The target was lipoprotein LpqN from an unclassified Agreia.

Target sequence: MTSRISYPGPQFPAPVALSLDLPEGWVGNPTSGTVLAAFKPGSSNEFTPNVVVTTSRFGADYRVESAVEAVQQSVNEIPDAVVLGSETLDIAGFPGFRIEFSFTDPRVGTLVQAVRVVVVANGGVSDLVTVTGSATATQAKTMWSEVQAVQQSLTASV

Starting minibinder sequence: MPSEDEEEFERRARLAREQRRQLREFRRLLEAFMEELERYEEERREEEEGEEDREEEEEEFFIFNFMIYSLLFELRLLIRIFERAERR

Predicted structure:
């Protein structure tokens, strides 16, 4: 009695196809550990606003609620973090959650981060897609809508 | 006596070992990034009083900076998620 497994295949689907749309001034940057990464180059000596995307594969029973709990716990463990807003919503057509928060870092000052998680049912597995954007609070006063637009442009297809 | 249940237990055991190995690698990666950030920060302080190579090192620091903060959040999140999966 012999069985076969394949990649891609029914038990091991192809990776989720992902895209982001980049506003003018943003560039993509292949970065180890990420599946997509982009940043907005700026003046010297300034933090560089950016968005990164990672994925991880879990069993079919992994649910967005588990990802939400993990994200919320991670934010709660950041000293002096202030949650600016959060929302359970469909992202790219799949169950998702987003949270925006700020905290103060001794190296770069106050940062604003936006995190999106989405659980993509993909055949017999669930792929967790995480999108994280960052800018300083000063930068966010004039360009946070650009970080949001990059994040909102996420597409995911199986 | 051998059965499909026995084969399934072996598959689950191998999956659990692979998840533990992945968790250990994520922890090592996080530690490496934190050490690298501390090293760059220390070098930046010492070179603020320094020489003309300062501009090139400041540029490398800024590029590294944008990657570290988003990557560190996601890496810590993944470690947390895998740790919770391991406990189950």
């Amino acid at each position: 009695m012999t069985s076969r497994i394949s990649y891609p295949g029914p038990q091991f689907p192809a990776p989720v196809a992902l895209s982001l749309d980049l506003p003018e001034g943003w560039v993509g940057n292949p970065t180890s550990g990420t599946v997509l990464a982009a940043f907005k180059p700026g003046s010297s000596n300034e933090f560089t606003p950016n968005v990164v995307v990672t994925t991880s594969r879990f069993g079919a029973d992994y649910r967005v609620e588990s990802a939400v709990e993990a994200v919320q716990q991670s934010v709660n463990e950041i000293p002096d973090a202030v949650v600016l807003g959060s929302e359970t919503l469909d992202i790219a057509g799949f169950p998702g959650f987003r949270i925006e928060f700020s905290f103060t870092d001794p190296r770069v000052g106050t940062l604003v981060q936006a995190v999106r998680v989405v659980v993509v049912a993909n055949g017999g597995v669930s792929d967790l897609v995480t999108v994280t954007g960052s800018a300083t609070a000063t930068q966010a006063k004039t360009m946070w809508s650009e970080v949001q637009a990059v994040q909102q442009s996420l597409t995911a297809s199986v | 006596m051998p059965s499909e249940d026995e084969e399934e237990f072996e598959r689950r055991a191998r999956l659990a070992r692979e998840q533990r190995r992945q968790l250990r690698e994520f922890r090592r990666l996080l530690e490496a990034f934190m050490e690298e950030l501390e090293r760059y920060e220390e070098e930046r302080r010492e070179e603020e009083e320094g020489e003309e190579d300062r501009e090139e090192e400041e540029e490398e620091f800024f590029i590294f900076n944008f990657m570290i903060y988003s990557l560190l959040f996601e890496l810590r999140l993944l470690i947390r998620i895998f740790e919770r999966a391991e406990r189950r």

All structures and changes in binding described here were computed, not measured.

The first step, E74L in helix 3 of the binder, gave a predicted loss. Glu74 had hydrogen-bonded to the side chains and backbone of the target's Thr54 and Thr132. Leucine's side chain cannot make such bonds, which may explain why the variant could not be placed reliably on the target. The starting design remained the parent, the best design so far.

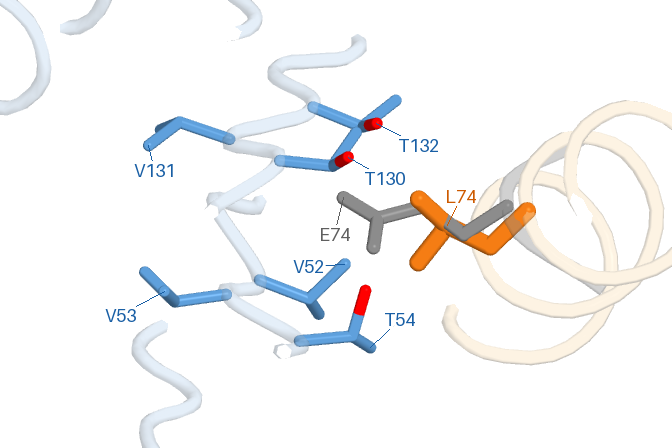
E74L is shown near Thr54, Thr130 and Thr132, with the old side chain gray, the new one orange and target residues blue. In every panel, a dashed line is a polar contact in that particular model; a bond that most other predictions lack is treated as absent in the text.

Combining L78S with F82W also produced a predicted loss. The binder's Leu78 had grazed target Thr54, Ser56 and Leu128, while its Phe82 rested against target Phe58. No dependable model of the new complex emerged, and the effects of the small polar serine and the bulkier tryptophan could not be separated.

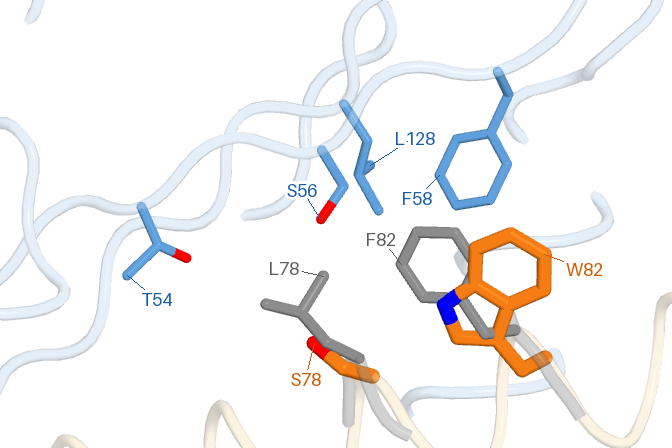
L78S and F82W are shown with target Thr54, Ser56, Phe58 and Leu128.

A predicted loss followed F73H with R80I. Binder Phe73 had nestled among the target's Val75, Ile78, Phe101 and Val115, and Arg80 had formed a hydrogen bond to target Ser74 and a salt bridge to Glu77. Either a polar ring in that hydrophobic pocket or the removal of arginine's bonds could have been responsible, but the variant's placement was uncertain.

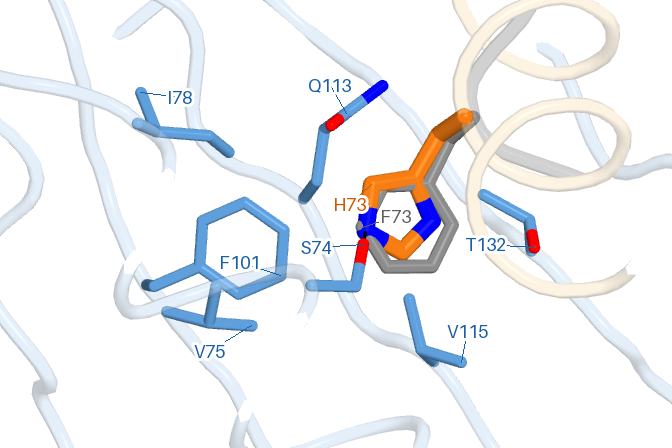
F73H is shown among target Val75, Ile78, Phe101 and Val115.

The next step paired N65F with E74M and led to a predicted loss. Asn65, in a binder loop, had made no lasting contact, whereas methionine removed the hydrogen-bonding group at position 74. The result resembled that of E74L, including the lack of a reliable binding mode, though N65F may have contributed.

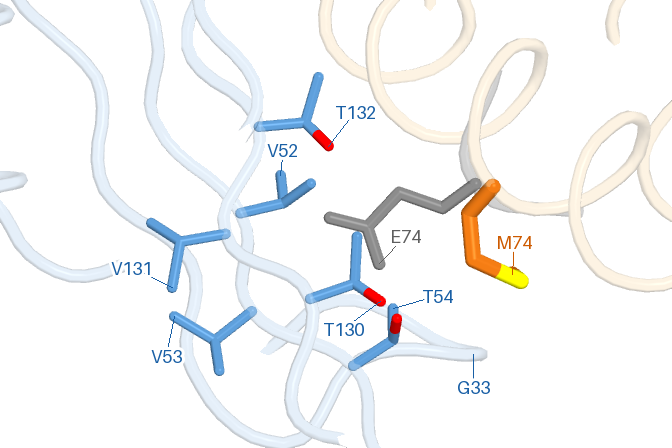
E74M appears beside target Thr54, Thr130 and Thr132.

L71Q and E74R together brought a predicted loss, again without a convincing complex. Binder Leu71 had lain against target Thr34. Glutamine made that position polar, while arginine put a longer, oppositely charged side chain at position 74. Either change could have been unfavorable.

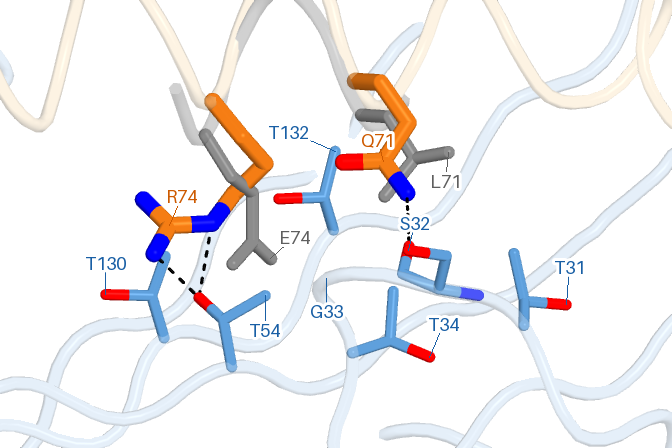
L71Q and E74R appear with target Thr34, Thr54 and Thr132.

The single substitution E74N yielded a predicted gain. Asn74 kept hydrogen bonds to the target's Thr54 and Thr132, and bonded to the backbone of Thr130 in place of theirs. A short, neutral amide, able both to donate and to accept hydrogen bonds, apparently suited these threonine-rich strands better than a carboxylate. This design became the parent.

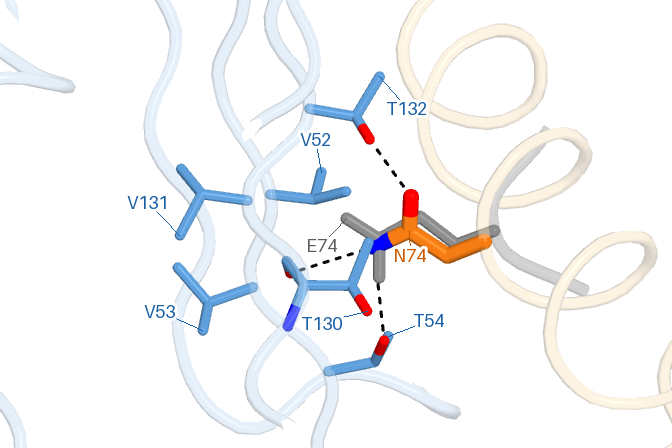
E74N is shown against target Thr54, Thr130 and Thr132.

R14Q with L78R resulted in a predicted loss. Gln14 in binder helix 1 leaned on target Phe12, which Arg14 had only brushed, and Arg78 added a hydrogen bond to target Ser56 while keeping leucine's contact there. These contacts did not explain the loss, and the pair was dropped.

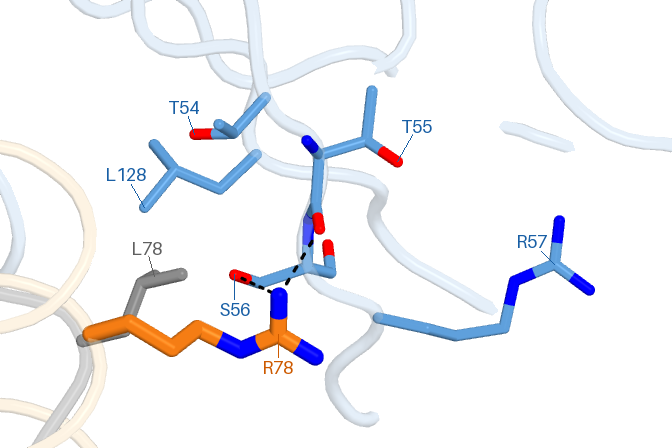
L78R is shown near target Thr54, Ser56, Arg57 and Leu128.

For L78M with R84K, the outcome was a predicted gain. Binder position 78 shifted its contact from target Ser56 to Leu128, and binder Phe82 now reached Ser56. Lys84 preserved the salt bridge to target Glu69 with less packing than arginine. Flexible, nonpolar methionine may have fitted the surface better, but neither substitution was tested alone. Both were carried forward.

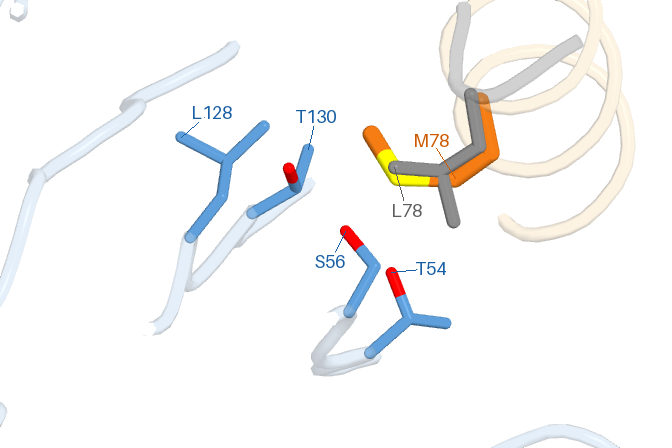
L78M appears with target Thr54, Ser56, Leu128 and Thr130.

Introducing R44I and F62I gave a predicted gain. The binder's Arg44 had only skimmed target Arg107, and its loop residue Phe62 had no persistent contact in this parent. Neither isoleucine engaged the target steadily at this step, so the contacts left the gain unexplained. Both entered the parent.

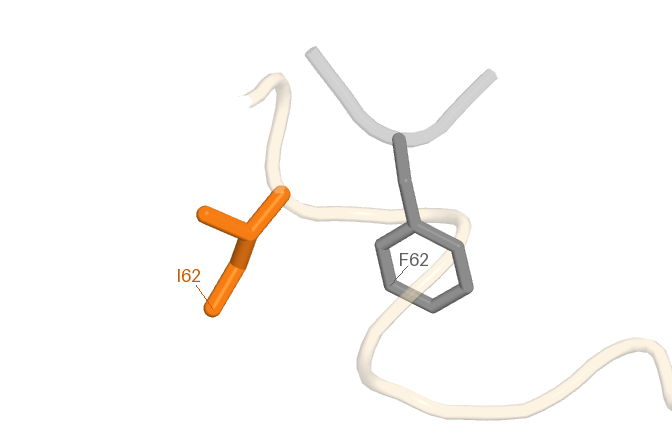
F62I is shown with the old binder overlaid on the new pose and no target residue near enough to draw.

A predicted gain came from F66Y with A85E. Like phenylalanine, Tyr66 lay against the target's Glu46, Phe47 and Val108 and bonded through its backbone to Asn50. Glu85 reached target Phe58 and Tyr62, whereas alanine had made no stable contact. The extra packing may have helped, although the credit could not be divided. The pair was retained.

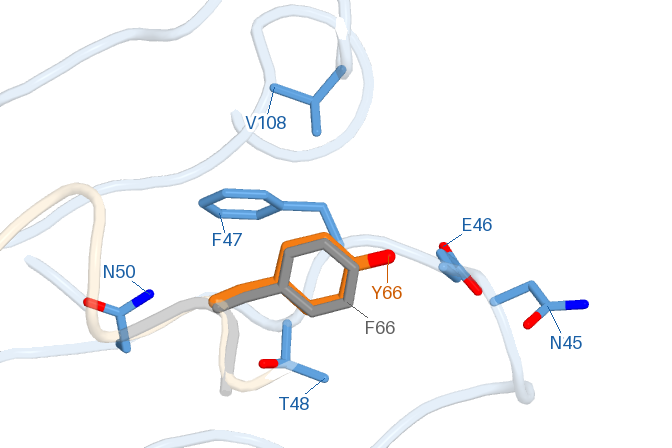
F66Y is shown beside target Glu46, Phe47, Asn50 and Val108.

N74M on its own caused a predicted loss. Methionine still touched target Thr54 but gave up the hydrogen bonds to Thr54, Thr130 and Thr132, and several contacts of binder helix 1 shifted. Packing alone seemed a poor replacement for those bonds, and Asn74 stayed.

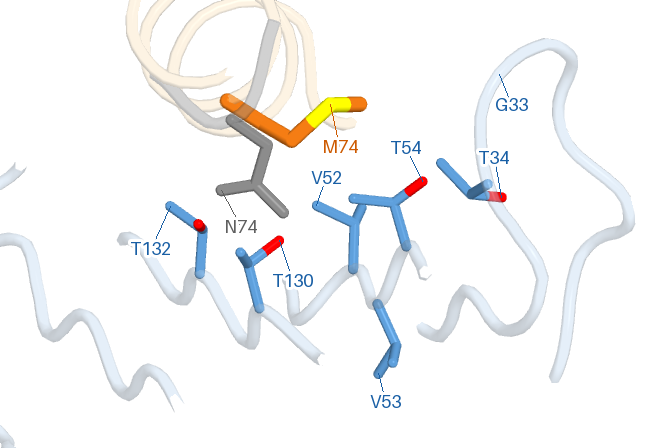
N74M appears near target Thr54, Thr130 and Thr132.

When Y66S accompanied N74M, the predicted loss was large. Met74 again lacked asparagine's hydrogen bonds. Ser66 bonded to the backbone of target Thr48 but no longer touched Glu46 or Val108, and helix 1 lost contacts with target Phe12, Arg57 and Phe58. Because N74M alone had cost less in the same parent, the comparison suggested that the aromatic ring at position 66 mattered.

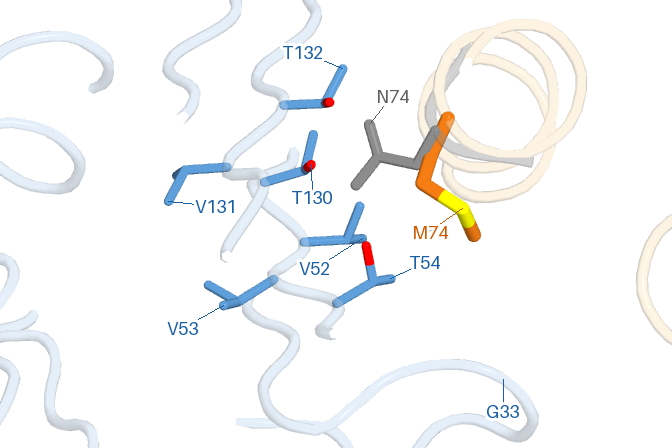
N74M is shown with target Val52, Thr54, Thr130 and Thr132.

F26Y left predicted binding essentially unchanged. Tyr26, in binder helix 1, kept the contact with target Ser56 and added a hydrogen bond to the backbone of Thr55. The new bond may only have repaid the cost of taking the hydroxyl out of water. The parent kept Phe26.

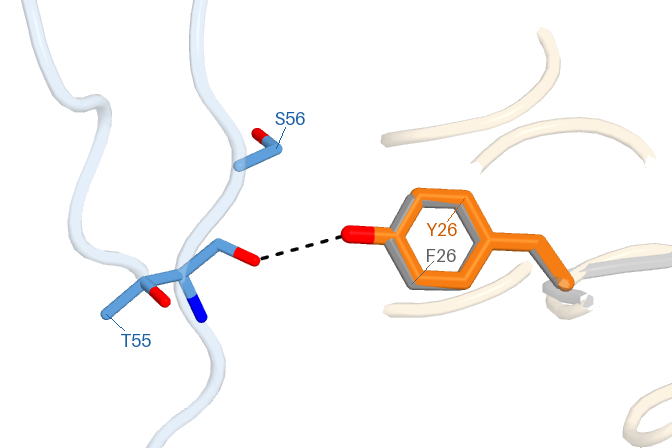
F26Y appears beside target Thr55 and Ser56.

With E41L came a large predicted loss. Leu41 still lay against target Arg107 but could not form glutamate's salt bridge. New contacts appeared elsewhere, yet the binder's Arg14, Leu15 and Gln22 lost interactions with the target. The charge pair probably helped hold helix 1 in position, and Glu41 was kept.

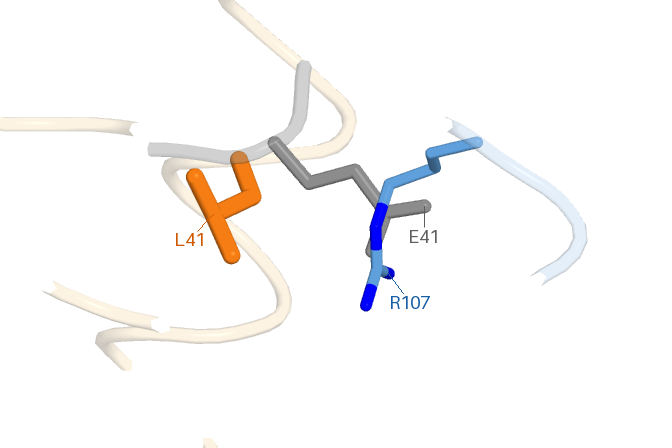
E41L is shown by target Arg107, with the old binder overlaid on the new pose.

Q22K combined with E41R likewise gave a large predicted loss. Gln22 had touched target Ser56 and bonded to the backbone of Arg57, whereas Lys22 found no steady partner. Arg41 lost the salt bridge and scarcely reached target Arg107. Each substitution placed a positive charge where the binder had met a target arginine, so repulsion was plausible at either site. Neither was kept.

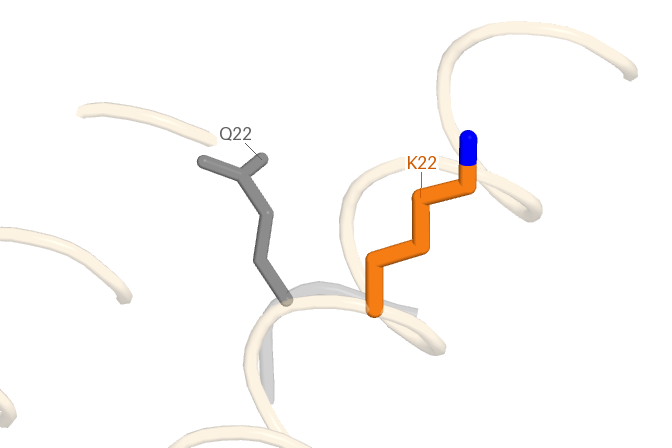
Q22K is shown with the old binder superimposed on the new pose and no target residue within drawing range.

Removing a hydroxyl through Y69F led to a predicted loss. Phe69 remained against the target's Asp105, Val108 and Leu111, but lost the hydrogen bonds to Asp105 and Arg107 and the contact with Phe47. Nearby, binder Met67 also lost some packing. The hydroxyl appeared to secure the ring's position, and the parent kept Tyr69.

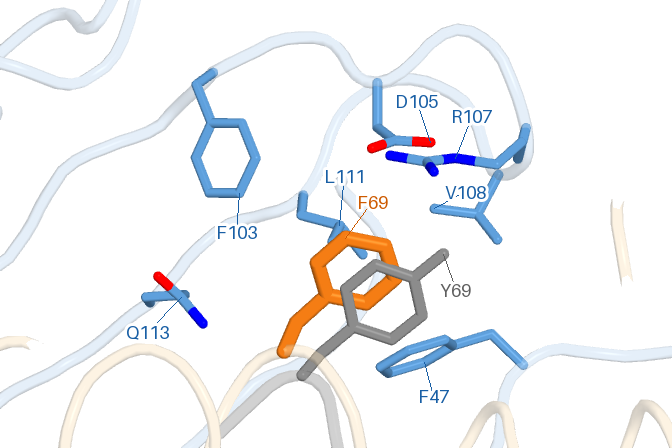
Y69F appears among target Phe47, Asp105, Arg107, Val108 and Leu111.

The best design overall carried R44I, F62I, F66Y, E74N, L78M, R84K and A85E. It had a confidently modelled interface and showed a large predicted gain over the start.

Final sequence: MPSEDEEEFERRARLAREQRRQLREFRRLLEAFMEELERYEEEIREEEEGEEDREEEEEEFIIFNYMIYSLLFNLRLMIRIFEKEERR

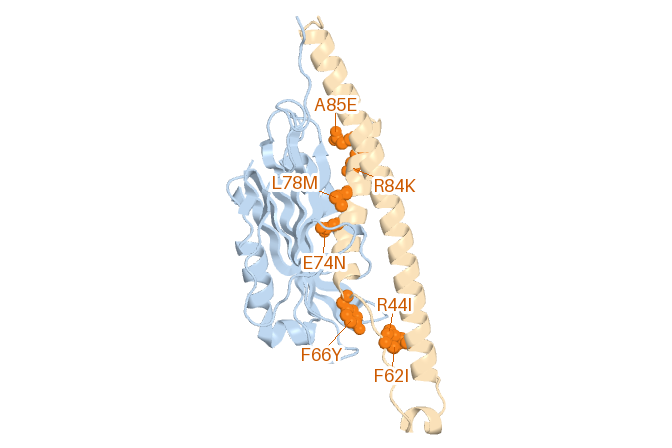
The final complex is shown with the target pale blue, the binder pale orange and the substituted side chains as orange spheres.

The predictions favored a binder that met LpqN mainly through helix 3. Position 74 did best with a short, neutral amide facing the target's threonines, position 69 with a tyrosine bonding to target Asp105 and Arg107, and position 66 with an aromatic ring. Phe73 in the hydrophobic pocket and Arg80 opposite target Glu77 also belonged to the favored interface, as did Met78 and Glu85, although these positions were changed only in pairs. Helix 1 supplied further support, with acidic Glu41 facing target Arg107 and neutral Gln22 bonding to the backbone of target Arg57.

The predictions disfavored nonpolar replacements for the polar groups at binder positions 41, 69 and 74, and serine in place of the ring at 66. Less certainly, they disfavored new positive charges at 22, 41, 74 and 78. An added hydrogen bond, as at positions 26 and 78, did not guarantee a predicted gain.